The target is a glycoside hydrolase family 16 protein from Arthrobacter, possibly a single domain of it.

Target sequence: MFLHSENGVAMGAAPSPKVDGAAQRPYNSLVYGRYSVRFKADVLPGFKLAWLLWPDSKQWPQDGEIDFPEGDLSKVIYAAVHGVENGVHDNEVLRPNVPFGDWHTATTEWRADGIEFFLDGKSLGVSRRFTPTKPMHYILQTESCSPTCPLPETQGHVLVDWVAIWAPS

Starting nanobody, numbered sequentially along the chain: QVQLVQSGGGLVQAGGSLRLSCAASVRISSSDPMGWYRQAPGKQRELVADINRFGITRYADSGKGRFTISRDNAKNTVYLQMNRLKPEDTAVYYCHAVGTEDNTPSAWGQGTQVTVSS

The two are predicted to dock like this:
């Protein structure tokens, strides 16, 4: 995935990978499961990576959102889970203090009792507050000017070695 | 820490318009969700409008077709344009930001009174 600016406007991409064992509706989606990506994102101030599970229902944020890996490419990798509590949208964030720039394996284990995140095999903890229960599909999103815009000469790549998705047993 | 400062409320006749503004103390990403809520006397706080990470807007049925949420990233500001106001829209309006990646908890604006006279 190439990140660059054209005519002073930053450019990005948002592909959705194929999922074996997923529902055959318009999305390759599951309820629960393990989601893993092996990636390397260049350190690019002004660009952001967000690899996320998004609800098929389009009922956001009440049907949830699970983000991992996420972050400004000049800062640290984090995980986030979004939901609703008492009618108000909120999130829960887990941060391993690990920067972008090197190869990493980010793994999300989405279960009925919570969501556990692993970076390079090390657990970041379990988020239980907003655990989604309905079908979601996986999206890799890159963003720019989030919030600081990249300099016009800033360019680089997000490399993906593999994506692996396991349905719940 | 994020502080949200609101402006633009007040008294307006039914059928009139108001634009509410919410300025953040730190730069907020265009992908950071923002929303407007309101609370009328004797009622629970309710969603009015929000905008998600993709820039897609959502509106409560009570304001759909009359209210527009927007953001100006250069000014670090979120707006609520309210048209064809009704007495039932009388409430305190609050802007809301979901917690940021810097361990900042979610933040509320101070509230702006909107009063619609018949």
């Amino acid at each position: 995935m190439f990140l660059h600016s054209e005519n002073g406007v930053a450019m990005g991409a948002a592909p959705s990978p194929k999922v074996d064992g997923a529902a055959q509706r318009p999305y390759n989606s599951l309820v629960y499961g393990r989601y893993s990506v092996r990636f390397k994102a260049d350190v690019l101030p002004g660009f952001k990576l967000a690899w996320l599970l998004w609800p098929d229902s389009k009922q956001w944020p009440q049907d949830g959102e699970i983000d991992f890996p996420e972050g400004d490419l000049s800062k640290v990798i984090y995980a986030a889970v979004h939901g609703v509590e008492n009618g108000v949208h909120d999130n829960e964030v887990l941060r391993p203090n690990v920067p972008f720039g090197d190869w990493h394996t980010a793994t999300t284990e989405w279960r009925a009792d919570g969501i556990e995140f692993f970076l390079d095999g090390k657990s970041l903890g379990v988020s239980r507050r907003f655990t989604p229960t309905k079908p979601m599909h996986y999206i890799l999103q890159t963003e720019s000017c989030s919030p600081t815009c990249p300099l016009p000469e800033t360019q680089g790549h997000v490399l993906v070695d593999w994506v692996a998705i396991w349905a719940p047993s | 820490q994020v502080q949200l400062v609101q402006s633009g409320g007040g008294l307006v006749q039914a059928g009139g318009s108001l634009r509410l503004s919410c300025a953040a103390s730190v730069r907020i990403s265009s992908s950071d969700p923002m929303g407007w809520y309101r609370q009328a006397p004797g009622k629970q706080r309710e969603l009015v409008a929000d905008i998600n990470r993709f820039g897609i807007t959502r509106y409560a049925d009570s304001g759909k077709g009359r209210f527009t949420i927007s953001r100006d990233n250069a000014k670090n500001t979120v707006y609520l344009q309210m048209n064809r106001l009704k007495p039932e829209d009388t409430a305190v309006y609050y802007c809301h930001a979901v917690g940021t990646e810097d361990n900042t908890p979610s933040a509320w604006g101070q509230g702006t009174q909107v009063t619609v006279s018949s």

All structures and binding outcomes here are computed predictions, and none has been tested by experiment.

The first candidate makes S29H and D32K in CDR1 and E101V in CDR3. Ser29 hydrogen-bonds to target Ser146, Asp32 grazes target Lys48, and Glu101 lies against target Tyr78 while its backbone bonds to target Arg95. Predicted affinity falls, so the starting design remains the incumbent. His29 keeps contact but loses the hydrogen bond, Val101 disengages, and Lys32 puts a positive charge beside target Lys48. Any of these could contribute.

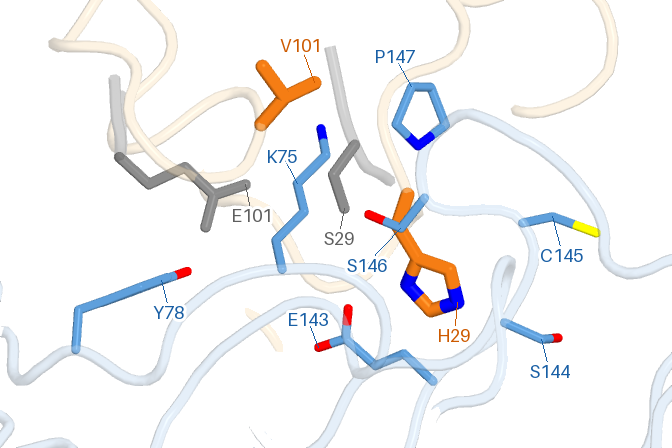
S29H and E101V near target Ser146 and Tyr78, with old side chains gray, new ones orange and target residues blue. Here and below, any dashes link polar atoms that lie close in one sampled model; the text follows the consensus of the predictions, so the two can differ.

E101G and D102E change neighbors in CDR3, where Glu101 meets target Tyr78 and Arg95, and Asp102 only brushes that arginine. This candidate is predicted to bind more tightly and becomes the incumbent. Gly101 keeps the backbone bond that valine lacked, while Glu102 lightly contacts target Lys75, Tyr78 and Arg95. The Glu101 side chain seems dispensable, and glycine's flexibility may help the loop settle, though neither mutation is tested alone.

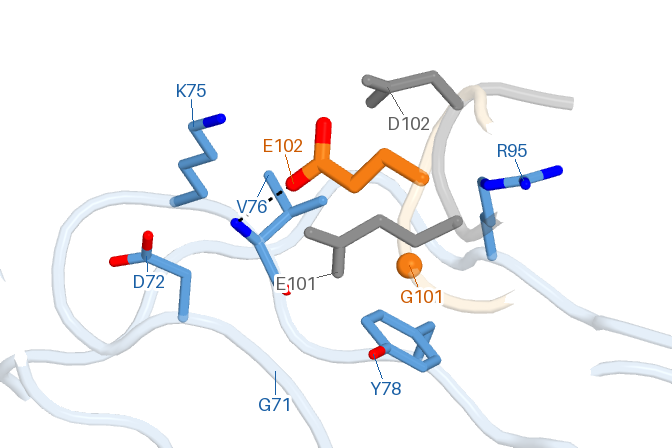
E101G and D102E beside target Lys75, Tyr78 and Arg95.

Further along CDR3 come N103D and S106N. Asn103 skims target Arg95, and Ser106 hydrogen-bonds to target Asp90. The pair is expected to enhance affinity and is carried forward. Asp103 forms a salt bridge with target Lys75, and the longer Asn106 bonds to both Asp90 and Asn91 of the target. Elsewhere, binder Ser31 and Asp32 engage target Lys48, and binder Arg53 bonds to target Gln141. This wider polar network plausibly explains the gain.

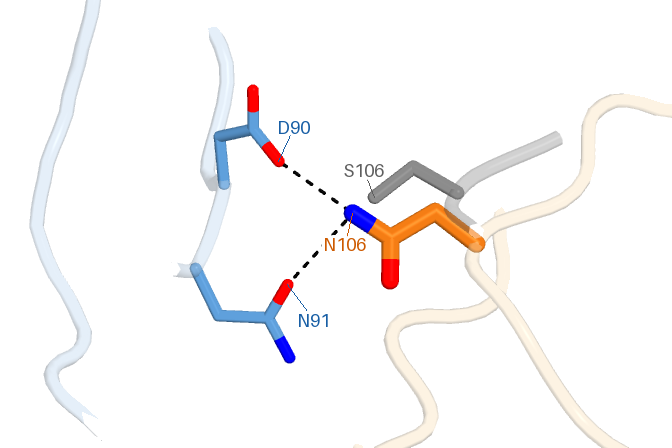
S106N beside target Asp90 and Asn91.

The next candidate combines T57P in CDR2 with G99L and T104P in CDR3. Neither threonine has a lasting target contact, while the Gly99 backbone bonds to target Asn91. Predicted affinity rises, and all three mutations join the incumbent. None of the new residues engages the target steadily. Binder Thr100 now bonds to target Asn91, the backbone bond to target Arg95 passes from Gly101 to Glu102, and Asp103 loses its salt bridge. Proline restricts the backbone and might favor the bound shape, but the contacts alone do not explain the result.

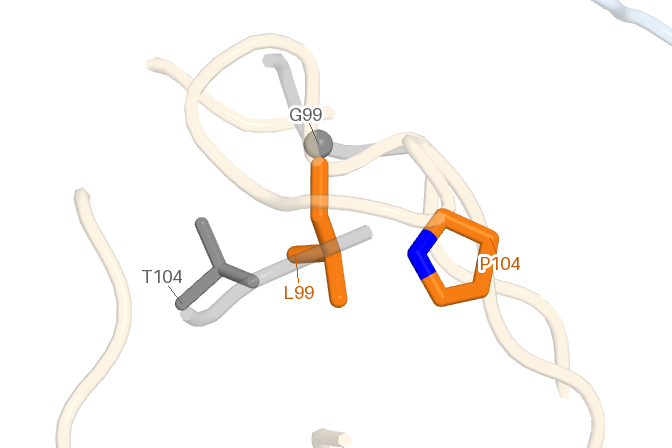
G99L and T104P, with no target residue near enough to draw.

R27Y and S31T alter CDR1, where Arg27 bonds to the backbone of target Pro147 and Ser31 to target Lys48 and Glu143. The change is predicted to be harmless but offers no advantage, so the incumbent stays. Tyr27 spreads along the target loop from Cys145 to Thr148, bonding to its backbone. Thr31 keeps the Lys48 bond but merely rests against Glu143. Added packing may offset the lost polar contact.

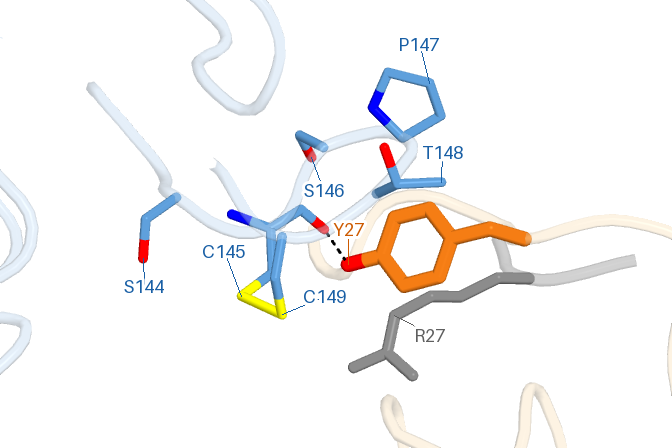
R27Y along the target loop from Ser144 to Cys149.

S29Y in CDR1 is paired with R53D in CDR2. Ser29 bonds to target Ser146, while Arg53 lies against target Leu52 and Trp54 and forms salt bridges with target Glu65, Asp67 and Glu70. The candidate is expected to be a far weaker binder and is dropped. It cannot be placed reliably on the target, so its contacts are unknown. The likeliest cause is an aspartate facing the acidic cluster that arginine complemented.

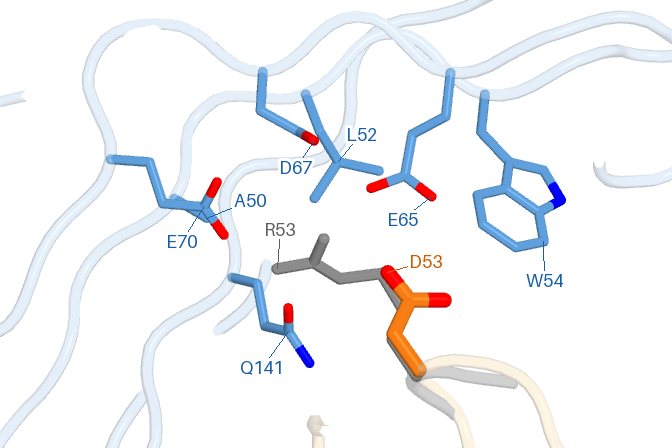
R53D laid onto the earlier design's pose, near target Glu65, Asp67 and Glu70.

N52Y and T100F introduce aromatic rings into CDR2 and CDR3. Asn52 sits against target Trp54 and Trp60, and Thr100 contacts target Tyr78, Asn91, Val93 and Arg95. Predicted affinity falls sharply, and the incumbent stands. No trustworthy bound arrangement emerges. Either ring may be too large for its site, and phenylalanine cannot make threonine's side-chain hydrogen bond.

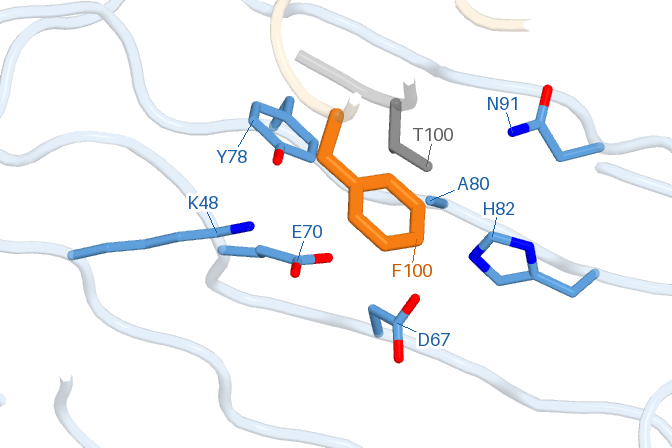
T100F near target Tyr78, Ala80, His82 and Asn91.

With S30G and N52D, the residues replaced are CDR1's Ser30, which bonds to target Glu143, and Asn52 beside the two target tryptophans. Predicted affinity is essentially unchanged, and neither mutation is adopted. Gly30 bonds to the same glutamate through its backbone, and Asp52 still meets both rings. Aspartate is close to asparagine in shape, which suggests that size matters more than charge here.

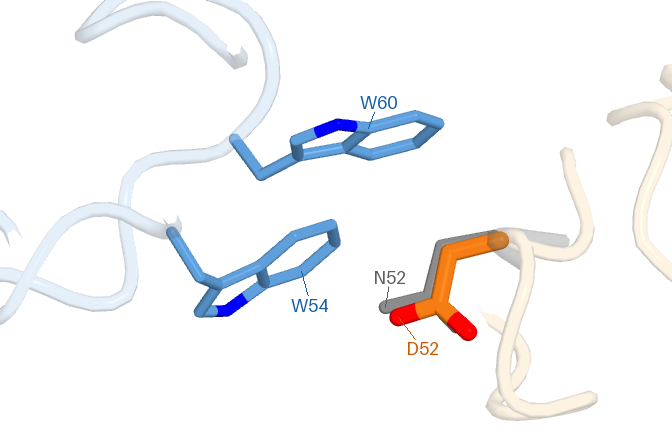
N52D beside target Trp54 and Trp60.

D50G and F54L both lie in CDR2. Asp50 grazes target Trp60, and binder Phe54 nestles against target Trp54 and Ile139. Together they are predicted to be harmful and are discarded. Gly50 makes no lasting contact, Leu54 keeps only the tryptophan, and binder Thr100 loses target Val93. Leucine may cover this hydrophobic patch less well than a ring, although glycine could also loosen the loop.

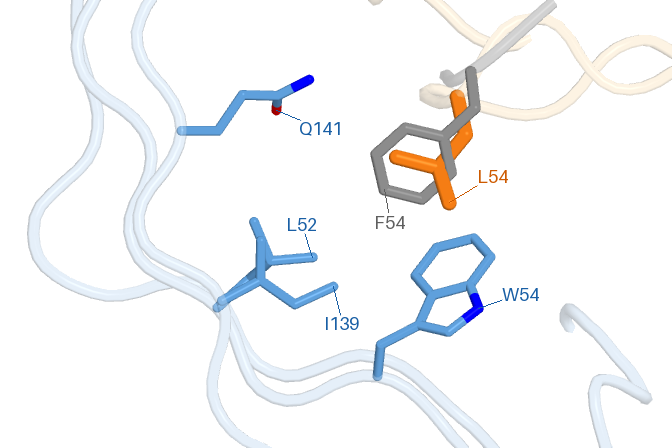
F54L near target Leu52, Trp54 and Ile139.

In CDR1, I28P replaces a residue that just reaches target Pro147, and S30T replaces a hydrogen-bond partner of target Glu143. This candidate is predicted to bind more weakly than the incumbent, which stays. Pro28 remains peripheral, and Thr30 loses the bond that serine and glycine both made. Threonine's branching or proline's rigidity may pull the loop out of position.

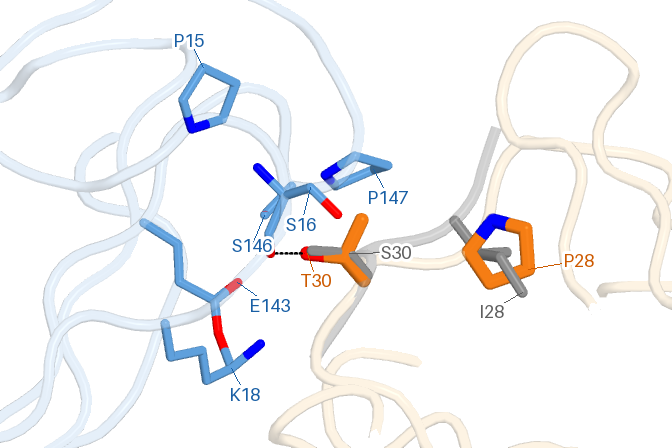
S30T and I28P near target Glu143, Ser146 and Pro147.

V98G and D103E return to CDR3, where Val98 rests on target His89 and Asn91, and Asp103 now only skims target Arg95. Expected affinity holds level, so the incumbent is retained. Gly98 gives up most of that packing, while Glu103 forms a salt bridge with the arginine. Binder Thr100 trades its bond to target Asn91 for one to target Tyr78. Gains and losses may roughly cancel.

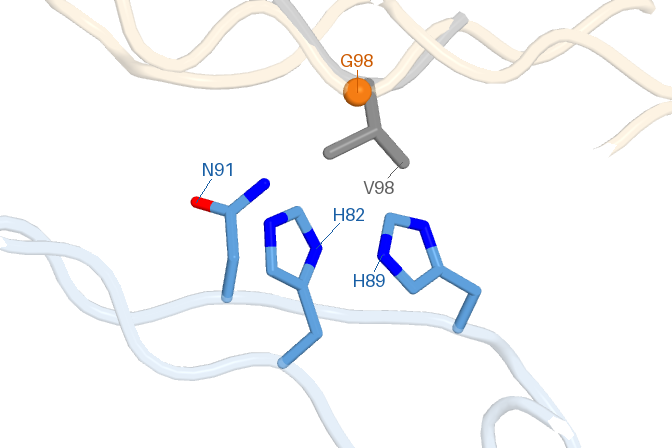
V98G near target His82, His89 and Asn91.

F54A and R58K shorten two CDR2 side chains. Phe54 contacts target Trp54 and Ile139, and Arg58 bonds to the backbone of target Trp60. The pair is expected to reduce affinity greatly and is rejected. Ala54 loses its hold, Lys58 makes only glancing contacts, and the nanobody shifts, costing its Arg27, Ser31 and Asn52 a contact each. As with leucine, removing the ring may matter, but so may the lost arginine bond.

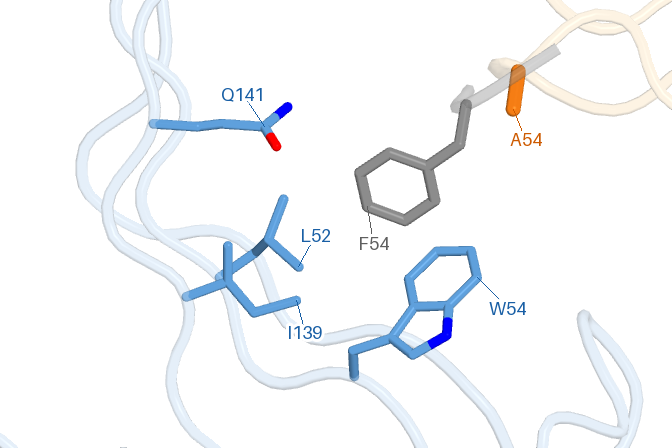
F54A near target Trp54, Ile139 and Gln141.

Another candidate carries S29Q and R53Y, replacing the serine bonded to target Ser146 and the arginine in the target's acidic cluster. It is predicted to bind far more weakly and is set aside. The modelled placement is too uncertain to yield contacts. Tyrosine, like aspartate, lacks a positive charge, which points to the salt bridges, although position 29 changes in both cases.

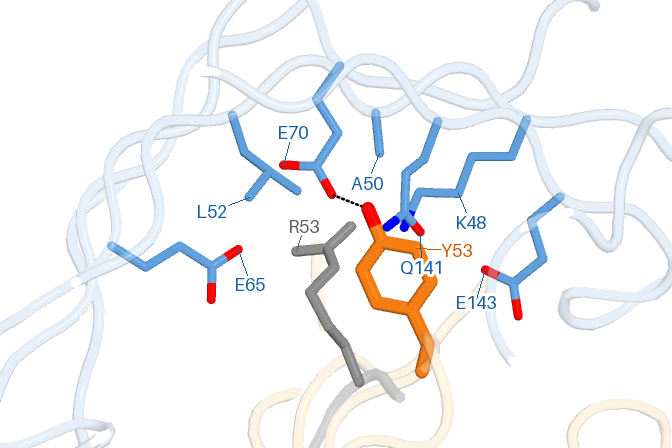
R53Y near target Leu52, Glu65 and Glu70.

P33D in CDR1 and G101R in CDR3 each add a charge. Pro33 sits against target Trp60 and His89, while Gly101 lightly meets target Tyr78 and Arg95. A large fall in predicted affinity leaves the incumbent in place. Asp33 keeps proline's neighbors and Arg101 reaches target Pro147, but binder Arg27, Ser29 and Arg53 each lose a hydrogen bond. Burying an acid against aromatic rings may be costly, or the new arginine may crowd CDR1.

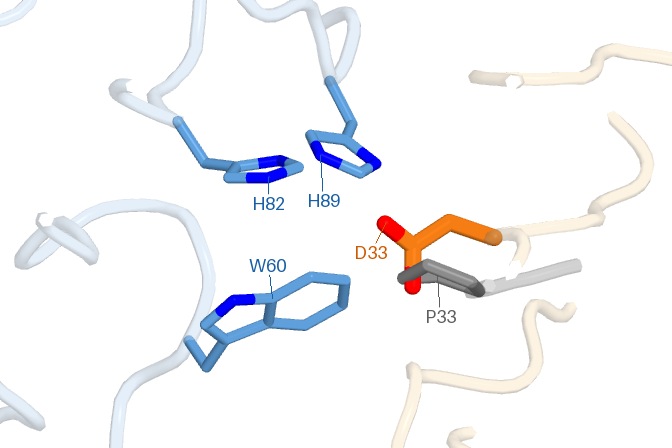
P33D beside target Trp60, His82 and His89.

S29Y now comes with the framework mutation H96V. Ser29 bonds to target Ser146, and His96 leans on target His89. The combination is predicted to be harmful and is not kept. Tyr29 gains contacts, including a hydrogen bond to target Asp72, but Val96 disengages, and binder Val98 and Thr100 lose contacts with target Asn91. Those losses may outweigh the gains. Since Tyr29 permits a bound arrangement here, R53D looks more responsible for the earlier collapse.

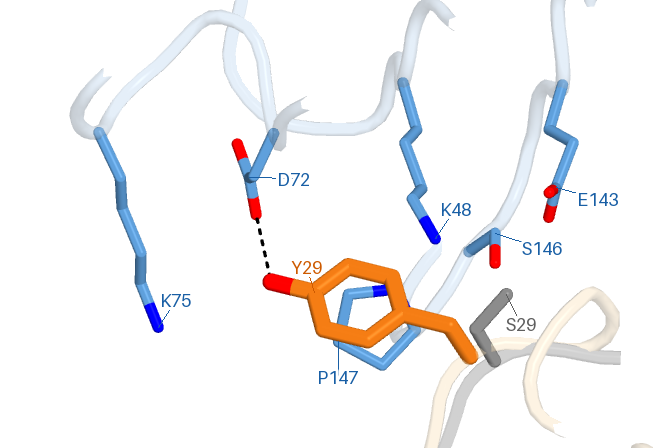
S29Y near target Lys48, Asp72, Ser146 and Pro147.

The best design overall is the fourth candidate, carrying T57P, G99L, E101G, D102E, N103D, T104P and S106N. It is expected to be a far stronger binder than the starting nanobody, and its interface is modelled with confidence.

Final sequence: QVQLVQSGGGLVQAGGSLRLSCAASVRISSSDPMGWYRQAPGKQRELVADINRFGIPRYADSGKGRFTISRDNAKNTVYLQMNRLKPEDTAVYYCHAVLTGEDPPNAWGQGTQVTVSS

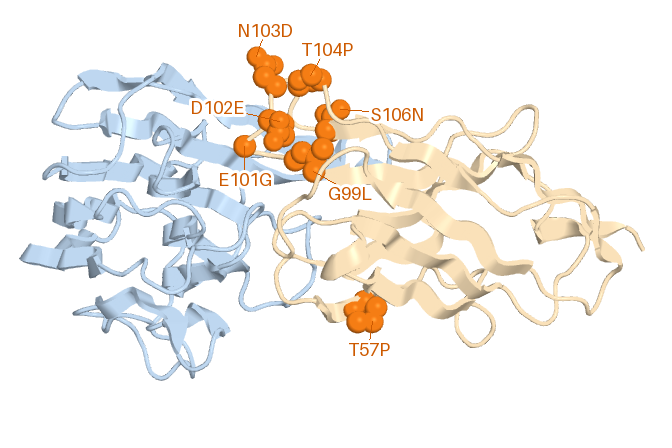
The final complex, with the target pale blue, the binder pale orange and side chains that differ from the start as orange spheres.

The predictions favor a binder centered on CDR2, with a positive Arg53 facing target Glu65, Asp67 and Glu70, and an aromatic Phe54 against target Trp54 and Ile139. Around target Trp60, they favor a compact asparagine or aspartate at binder position 52, along with Pro33 and Arg58. In CDR1, small residues at positions 29 to 31 supply hydrogen bonds to target Ser146, Glu143 and Lys48. Framework Tyr37, His96 and Trp108 cover target Val88 and His89.

Every predicted gain involves CDR3, where the favored loop has Thr100 bonding to target Asn91, Asn106 bonding to target Asp90, and backbone bonds to target Arg95. Because mutations come in groups, preferences at single positions remain inferences. On that basis, the predictions argue against removing the charge at binder position 53 or the ring at 54, placing bulky rings at 52 and 100 together, putting a positive residue at 32, or pairing an acid at 33 with arginine at 101.